A tyrosine in a loop, just after a pair of aspartates, is the landmark of this site on a bacterial GIY-YIG nuclease family protein. The binder is a nanobody, numbered sequentially along its chain. All structures and outcomes here come from a structural model, so they are plausible predictions that no experiment has checked.

The target sequence: MLVEFFPIEDVDSRVTQKSPGVYLFSRDGRTVAYVGRADNDIRTQIKQLVCDDYGYPYCFFEYTSSAKDAYVKECEYYHKYVPSDNTHHPTPPPGTNWKCPVVGCPLP

The starting nanobody: EVQLVESGGGLVQPGGSLRLSCTASGMISDLFKMGWYRQAPGNQRELAATIFISGLTSYADSVKGRFTISRDKNTVYLQMNSLKPEDTAVYYCHLRQFGNSGGSTRYWGQGTQVTVSS

Modelled complex:
Amino acid sequence: MLVEFFPIEDVDSRVTQKSPGVYLFSRDGRTVAYVGRADNDIRTQIKQLVCDDYGYPYCFFEYTSSAKDAYVKECEYYHKYVPSDNTHHPTPPPGTNWKCPVVGCPLP
Amino acid sequence: EVQLVESGGGLVQPGGSLRLSCTASGMISDLFKMGWYRQAPGNQRELAATIFISGLTSYADSVKGRFTISRDKNTVYLQMNSLKPEDTAVYYCHLRQFGNSGGSTRYWGQGTQVTVSS
Repeated sequence: MLVEFFPIEDVDSRVTQKSPGVYLFSRDGRTVAYVGRADNDIRTQIKQLVCDDYGYPYCFFEYTSSAKDAYVKECEYYHKYVPSDNTHHPTPPPGTNWKCPVVGCPLP
Repeated sequence: EVQLVESGGGLVQPGGSLRLSCTASGMISDLFKMGWYRQAPGNQRELAATIFISGLTSYADSVKGRFTISRDKNTVYLQMNSLKPEDTAVYYCHLRQFGNSGGSTRYWGQGTQVTVSS
């Protein structure tokens, strides 16, 4: 299934809610290069990343109902797409005991 | 806690070359950029080169064409060619790491001296 990426120039019009969420970045608009999450405010976090010019012209995102759901989605996308630019498995927020939900994940 | 370990500085003649390296450890996020700042005596610290997780690079005008930044995982390298006396400075490895709760944290290496002397 292909991710429907949008140009980062459209972030302000597309990402309009302060919410937890998961996001994907792409160099070519087709291949997932990076997976991340926002625990509190995906709108502010993506905007900050775009303003810092991290070199990804394309973005995709989903709002989630909680930081836990964002972590779960981040794990699922991390395993699904095996993004070239992630060097570590997603880490849950400090003080939580959340675990990766993906069957076969080598992490506890 | 993030630690940055630098190496590769030294004394070199004008026109010479040096290669700096910096290894980051203890990082808790993959969303970061690394780079090199330099500070000559009596001057403000200035950005020399930056490399982003995406592979994008950026250079100060004063070093373009002579310096090349590259990255292998958590280690960043600065190849410095055609060195000039004006490049004499303490070179600091810099990392900016973004968390999942917003905001960023900046880390600095101890600095490594580069001296270009005729």

That landmark, target Tyr54, initially contacts all three binding loops, through Lys33 of CDR1, Phe52 of CDR2 and Phe98 of CDR3. Nearby, binder Arg96 forms a salt bridge with target Asp52. Each variant is made from the best design so far, called the template, and compared with it.

Ser54→Val, in CDR2, is predicted to be deleterious. The serine hydrogen-bonds to the backbone of target Tyr54, and its own backbone bonds to target Arg27. With valine, the model cannot place the nanobody reliably. A β-branched side chain may fit poorly here, though that is only an inference.

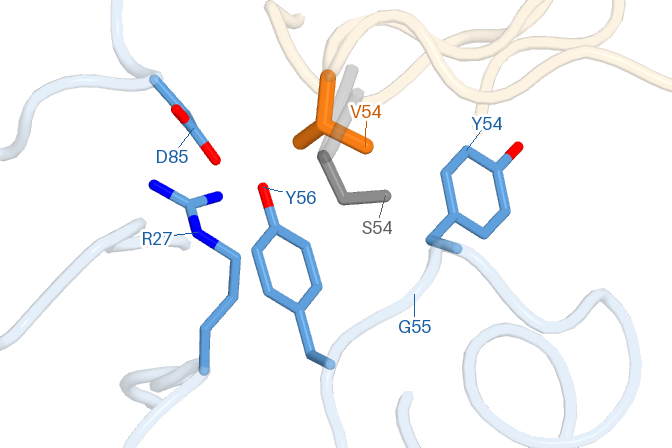
Ser54→Val near target Arg27, Tyr54 and Tyr56, with the old side chain gray, the new one orange and target residues blue. These views use one predicted model apiece and draw its polar contacts as dashes; the text follows the consensus of the predictions, so the two can differ.

Pairing Asp30→Ile in CDR1 with Ser54→Val is also computed to be unfavorable. The aspartate only grazes target Tyr34 and His88, and again no dependable complex emerges. Since valine alone does the same, we learn only that isoleucine does not rescue it.

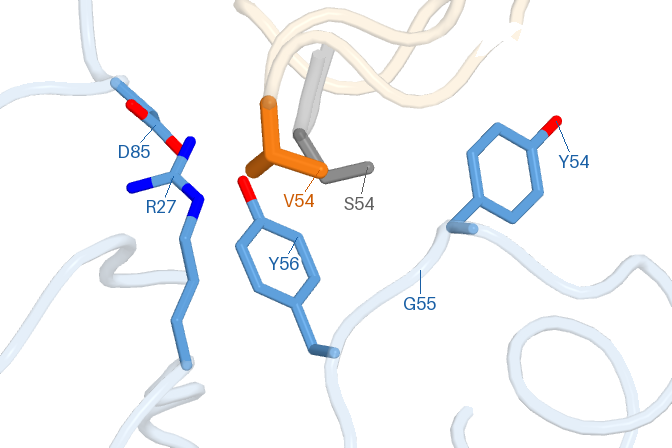
Ser54→Val near target Arg27, Tyr54 and Tyr56, with the variant laid onto the earlier pose.

With Lys33→Leu in CDR1, the nanobody is less likely to bind, by the model. Lysine lies against target Tyr54, whereas the leucine variant has no well-defined placement. Leucine keeps the hydrocarbon character but gives up reach and positive charge, which probably matter beside the target's aspartates.

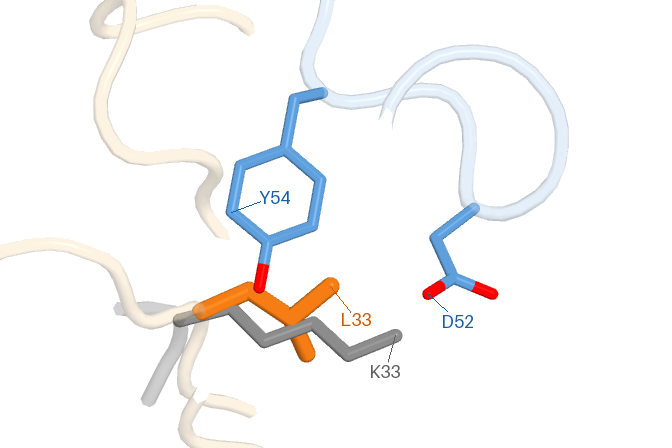
Lys33→Leu beside target Asp52 and Tyr54.

Gly55→Trp, in CDR2, is predicted to be neutral. Glycine hardly reaches target Arg27, while the indole rests against both Arg27 and Tyr56. However, the nanobody shifts, gaining a backbone hydrogen bond to target Gln45 but losing those to Tyr34 and Arg27. Gains and losses apparently cancel, and the template stays.

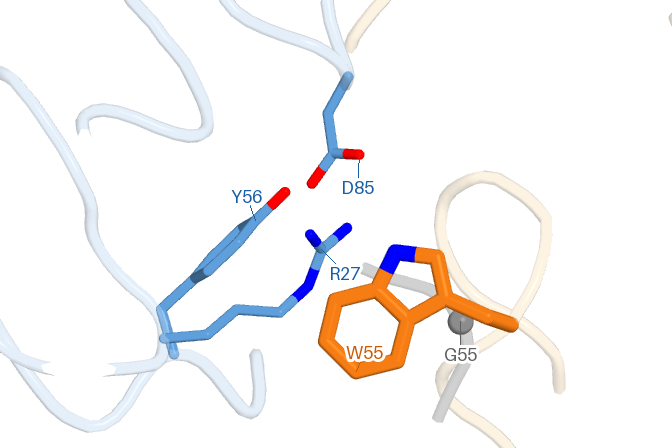
Gly55→Trp with target Arg27, Tyr56 and Asp85.

The CDR1 substitution Leu31→Arg is computed to be unfavorable. Leucine nestles against target Tyr34, on a strand, and Leu49, on a helix, and its backbone hydrogen-bonds to Tyr34. Arginine leaves the model unsure of the binding mode, plausibly because a long, charged side chain suits this hydrophobic patch poorly.

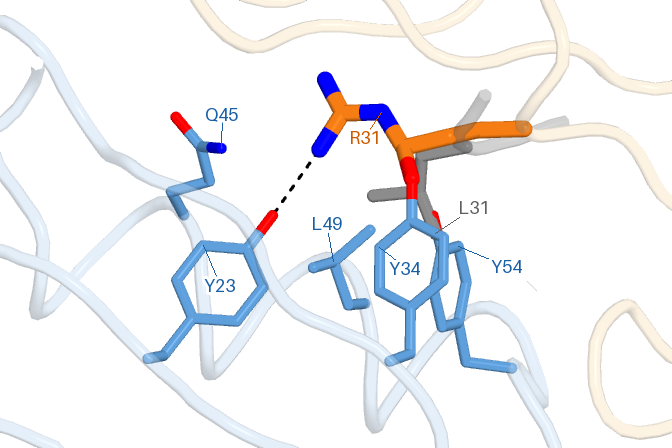
Leu31→Arg among target Tyr23, Tyr34, Leu49 and Tyr54.

Ser54→Tyr together with Phe98→Val leaves predicted binding about unchanged. The new tyrosine trades the serine's contacts for packing and a backbone hydrogen bond at target Asp85. In CDR3, phenylalanine spans target Gln48, Leu49, Asp52 and Tyr54, but valine reaches only Leu49. One substitution may offset the other, and neither is kept.

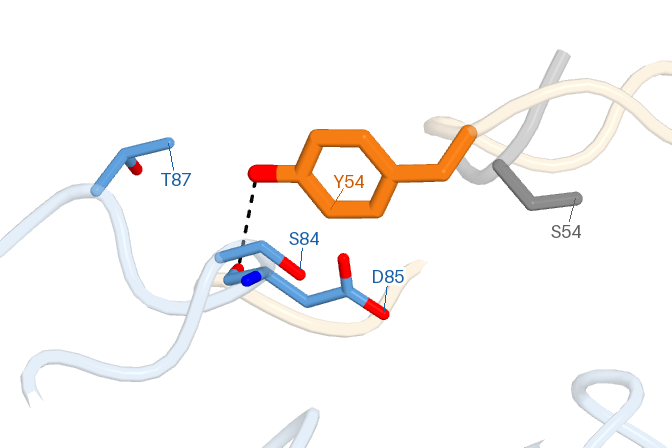
Ser54→Tyr near target Ser84, Asp85 and Thr87, with the old binder laid onto the new pose.

Ser58→Lys, in CDR2, is predicted to be beneficial. Serine makes no lasting contact, whereas lysine is long enough to lie along target Asp53 and form a salt bridge with it. Binder Leu56 also meets Asp53, although Lys33 loosens from target Tyr54. The charge pairing is the likely source of the gain, and this variant becomes the template.

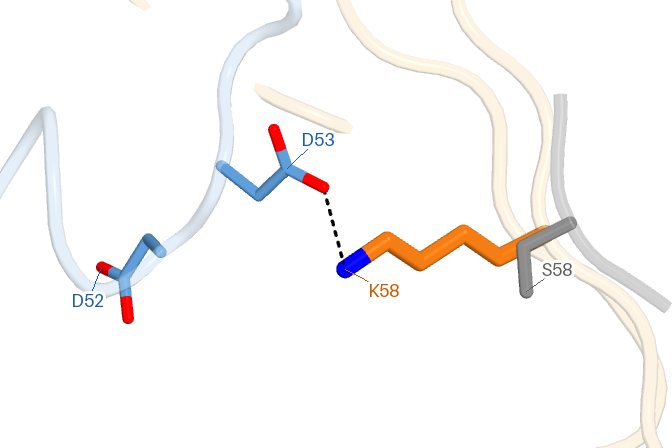
Ser58→Lys beside target Asp52 and Asp53.

The combination of Ser54→Ala, Phe98→Ile and Gly102→Arg is computed to be neutral. Alanine touches target Arg27 without the serine's hydrogen bonds, isoleucine retains only target Leu49, and arginine, like glycine, merely skims target Gln45. As the nanobody repositions, Lys33 bonds to the backbone of target Asp52 and Asp53, perhaps compensating. The template is unchanged.

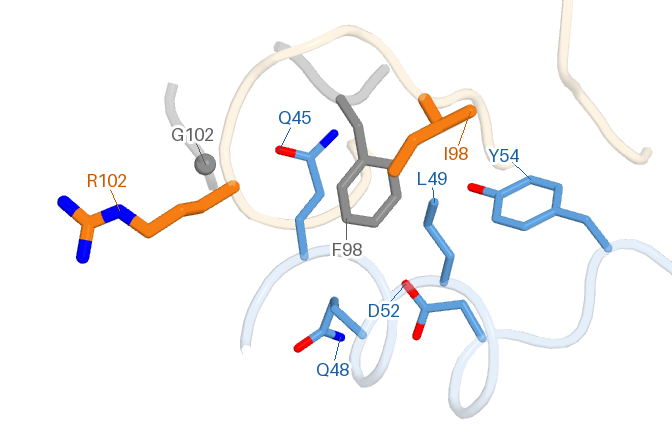
Phe98→Ile and Gly102→Arg near target Gln45, Gln48, Leu49 and Tyr54.

Ser54→Ala alone is predicted to be neutral too, and is not retained. The bond to the backbone of target Tyr54 disappears, but the binder backbone still holds target Arg27, and alanine sits against Gly55 and Tyr56. The hydroxyl thus seems dispensable, so its loss is unlikely to explain the valine result.

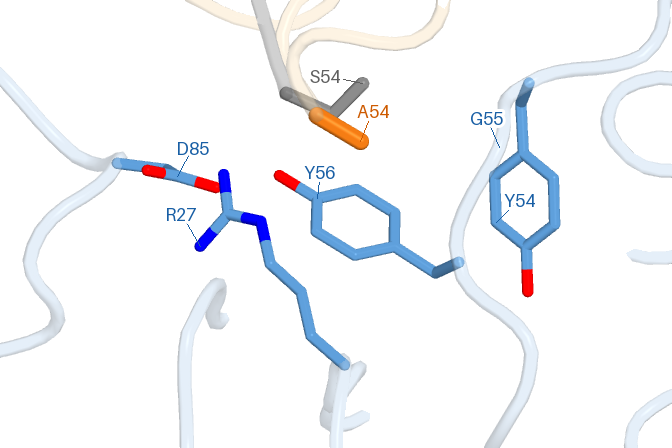
Ser54→Ala near target Arg27, Gly55 and Tyr56.

Lys33→Asn makes the nanobody less likely to bind, by the model. In this template lysine lightly touches target Asp52 and Tyr54, and asparagine only the latter. CDR3 actually gains hydrogen bonds, so the contacts explain little. What asparagine shares with leucine is a shorter, uncharged side chain, suggesting that length or charge counts here.

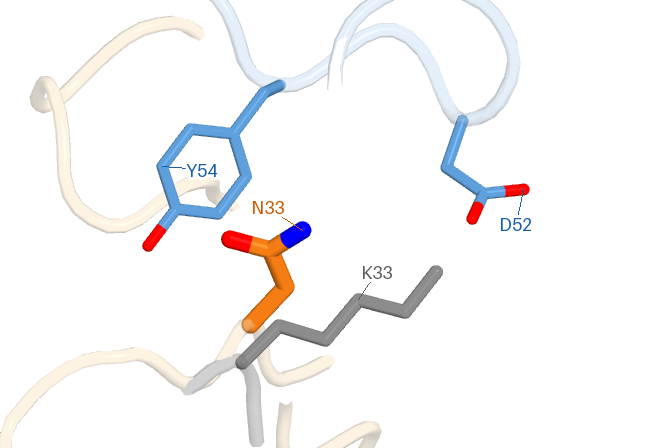
Lys33→Asn beside target Asp52 and Tyr54.

For Leu31→Thr with Asn100→Ser, the predicted effect is neutral. Threonine gives up the leucine's contacts with target Tyr34, Leu49 and Tyr54. In CDR3, serine preserves the asparagine's contacts and adds hydrogen bonds to target Arg37 and Asp39. These may make up for the lost packing, but the pair is not carried forward.

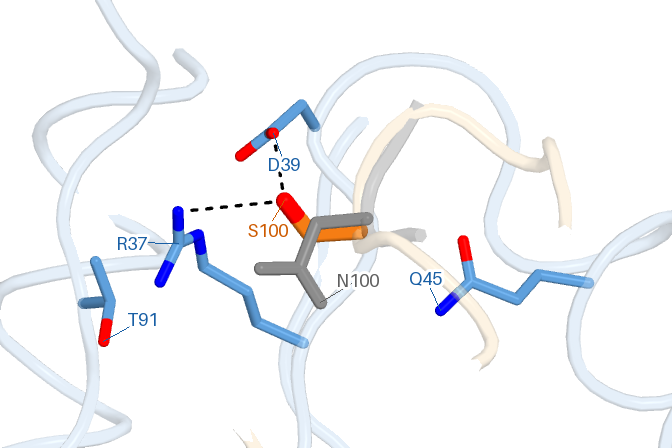
Asn100→Ser near target Arg37, Asp39 and Gln45.

Ser54→Glu is predicted to be strongly beneficial. Curiously, glutamate loses the serine's hydrogen bonds and makes no persistent contact of its own. Instead the nanobody resettles: Leu31 gains a backbone hydrogen bond to target Tyr54 and packing with Tyr56, while Lys33 bonds to the backbone of target Asp52. Attraction to target Arg27 could contribute, but this pose does not show it. The variant is the new template.

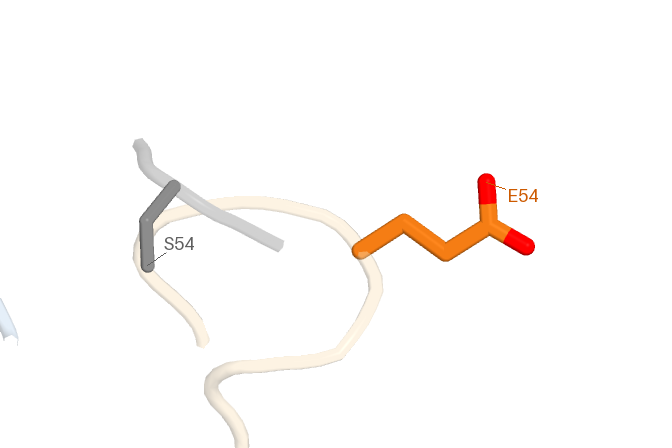
Ser54→Glu with the old binder laid onto the new pose and no target residue close enough to draw.

Ser29→Tyr with Asn100→Lys is computed to be favorable. In CDR1, tyrosine just reaches target His88, where serine had no regular partner. Lysine exchanges the asparagine's faint contacts with target Arg37 and Gln45 for a hydrogen bond to Thr91. Binder Asp30 also engages target Tyr34 and Asn86. The credit cannot be divided, and both substitutions enter the template.

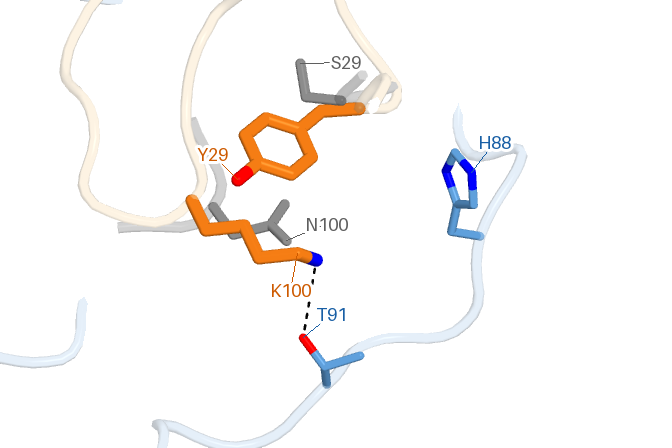
Asn100→Lys and Ser29→Tyr with target His88 and Thr91.

Ile53→Asn, in CDR2, is neither more nor less likely to bind, by the model. Both side chains only brush target Arg27, which may be why polarity matters little here. Binder Asp30 loses its hold on target Tyr34 and Asn86 at no evident cost. Isoleucine stays.

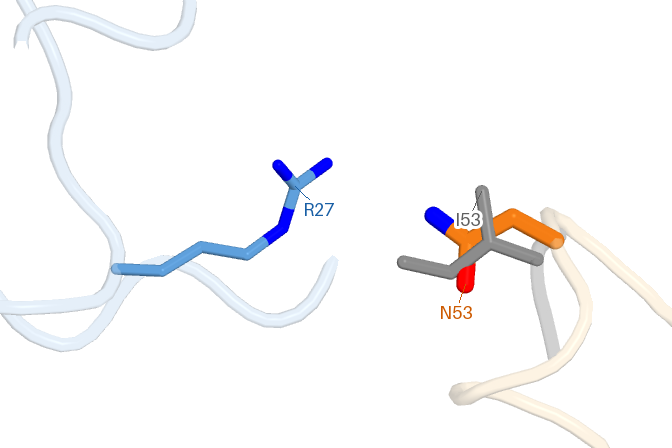
Ile53→Asn near target Arg27.

Together, Tyr29→Ile, Gln97→Val and Phe98→Tyr are predicted to be strongly deleterious. Isoleucine gains packing with target His88 and Thr91, while valine loses the glutamine's slight contact with target Tyr54. The new tyrosine hydrogen-bonds to target Asp52, but abandons the phenylalanine's contacts with Gln45, Gln48 and Tyr54 as the nanobody moves. Its hydroxyl may draw the ring out of place, although no variant isolates that effect.

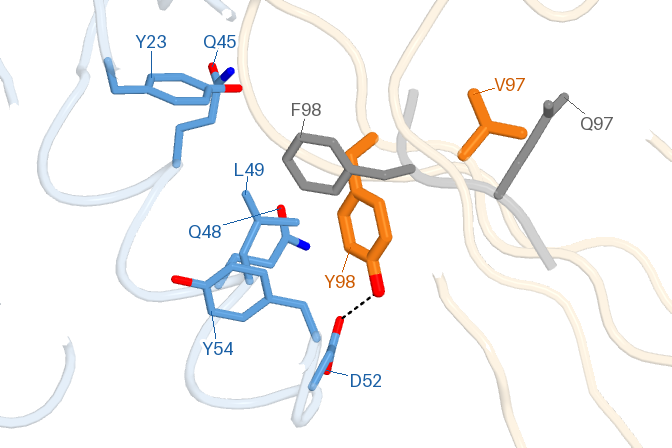
Phe98→Tyr and Gln97→Val near target Gln48, Leu49, Asp52 and Tyr54.

The set Phe32→Tyr, Leu56→Ser and Arg106→Asp is computed to be favorable. Either ring at position 32 just skims target Tyr54, serine drops the leucine's light contacts with target Asp53, Tyr54 and Gly55, and neither residue at 106 engages the target. The gain may be indirect, since binder Phe52 now lies against target Asp53 and Gly55, and Asp30 meets target Thr87. All three substitutions are kept.

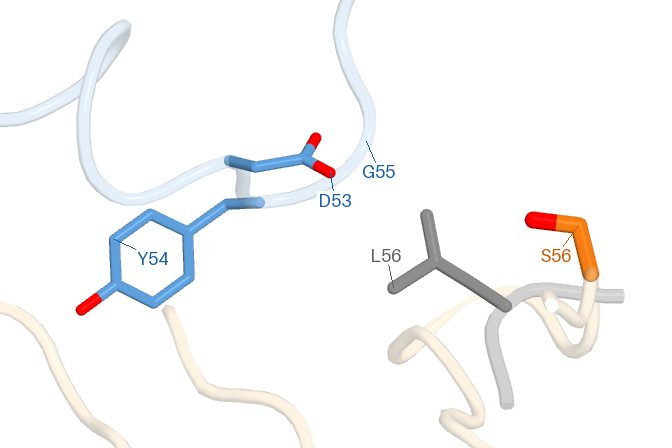
Leu56→Ser near target Asp53, Tyr54 and Gly55.

This design is the best overall, predicted to be far more likely to bind than the start, with a confidently modelled interface. It carries Ser29→Tyr, Phe32→Tyr, Ser54→Glu, Leu56→Ser, Ser58→Lys, Asn100→Lys and Arg106→Asp.

The final sequence: EVQLVESGGGLVQPGGSLRLSCTASGMIYDLYKMGWYRQAPGNQRELAATIFIEGSTKYADSVKGRFTISRDKNTVYLQMNSLKPEDTAVYYCHLRQFGKSGGSTDYWGQGTQVTVSS

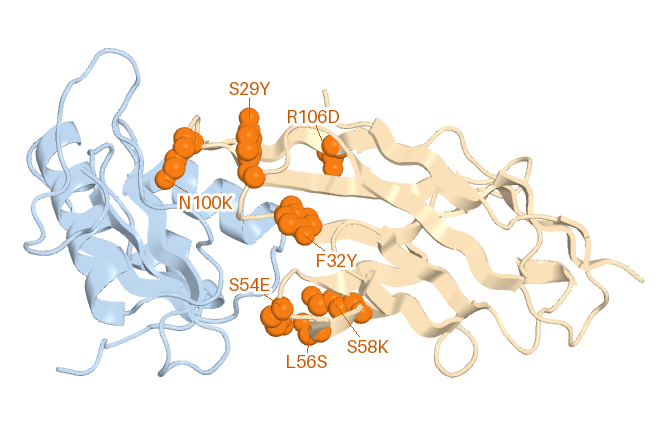
The final complex, target pale blue and binder pale orange, with side chains that differ from the start as orange spheres.

The predictions favor a binder that surrounds target Tyr54 with hydrophobic side chains. Binder Leu31 covers target Tyr34, Leu49, Tyr54 and Tyr56, Phe52 lies along the target's Tyr54 loop, and Phe98 bridges that tyrosine and the neighboring helix. Smaller residues at 31 and 98 are tolerated in combination with other substitutions, without predicted gain.

Around this core, the model favors complementary charges and hydrogen bonds. Long, positive side chains suit target Asp52 and Asp53: binder Arg96 and Lys58 form salt bridges with them, and Lys33 bonds to their backbone. Glutamate is the preferred residue tried at binder position 54, and in the final complex it forms a salt bridge with target Arg27. Binder Asp30 hydrogen-bonds to target Thr87 and His88, and Ser104 to target Asp52 and Tyr54.

The predictions argue against valine at binder position 54, arginine at 31, shorter uncharged replacements for Lys33, and the combination of Ile29, Val97 and Tyr98.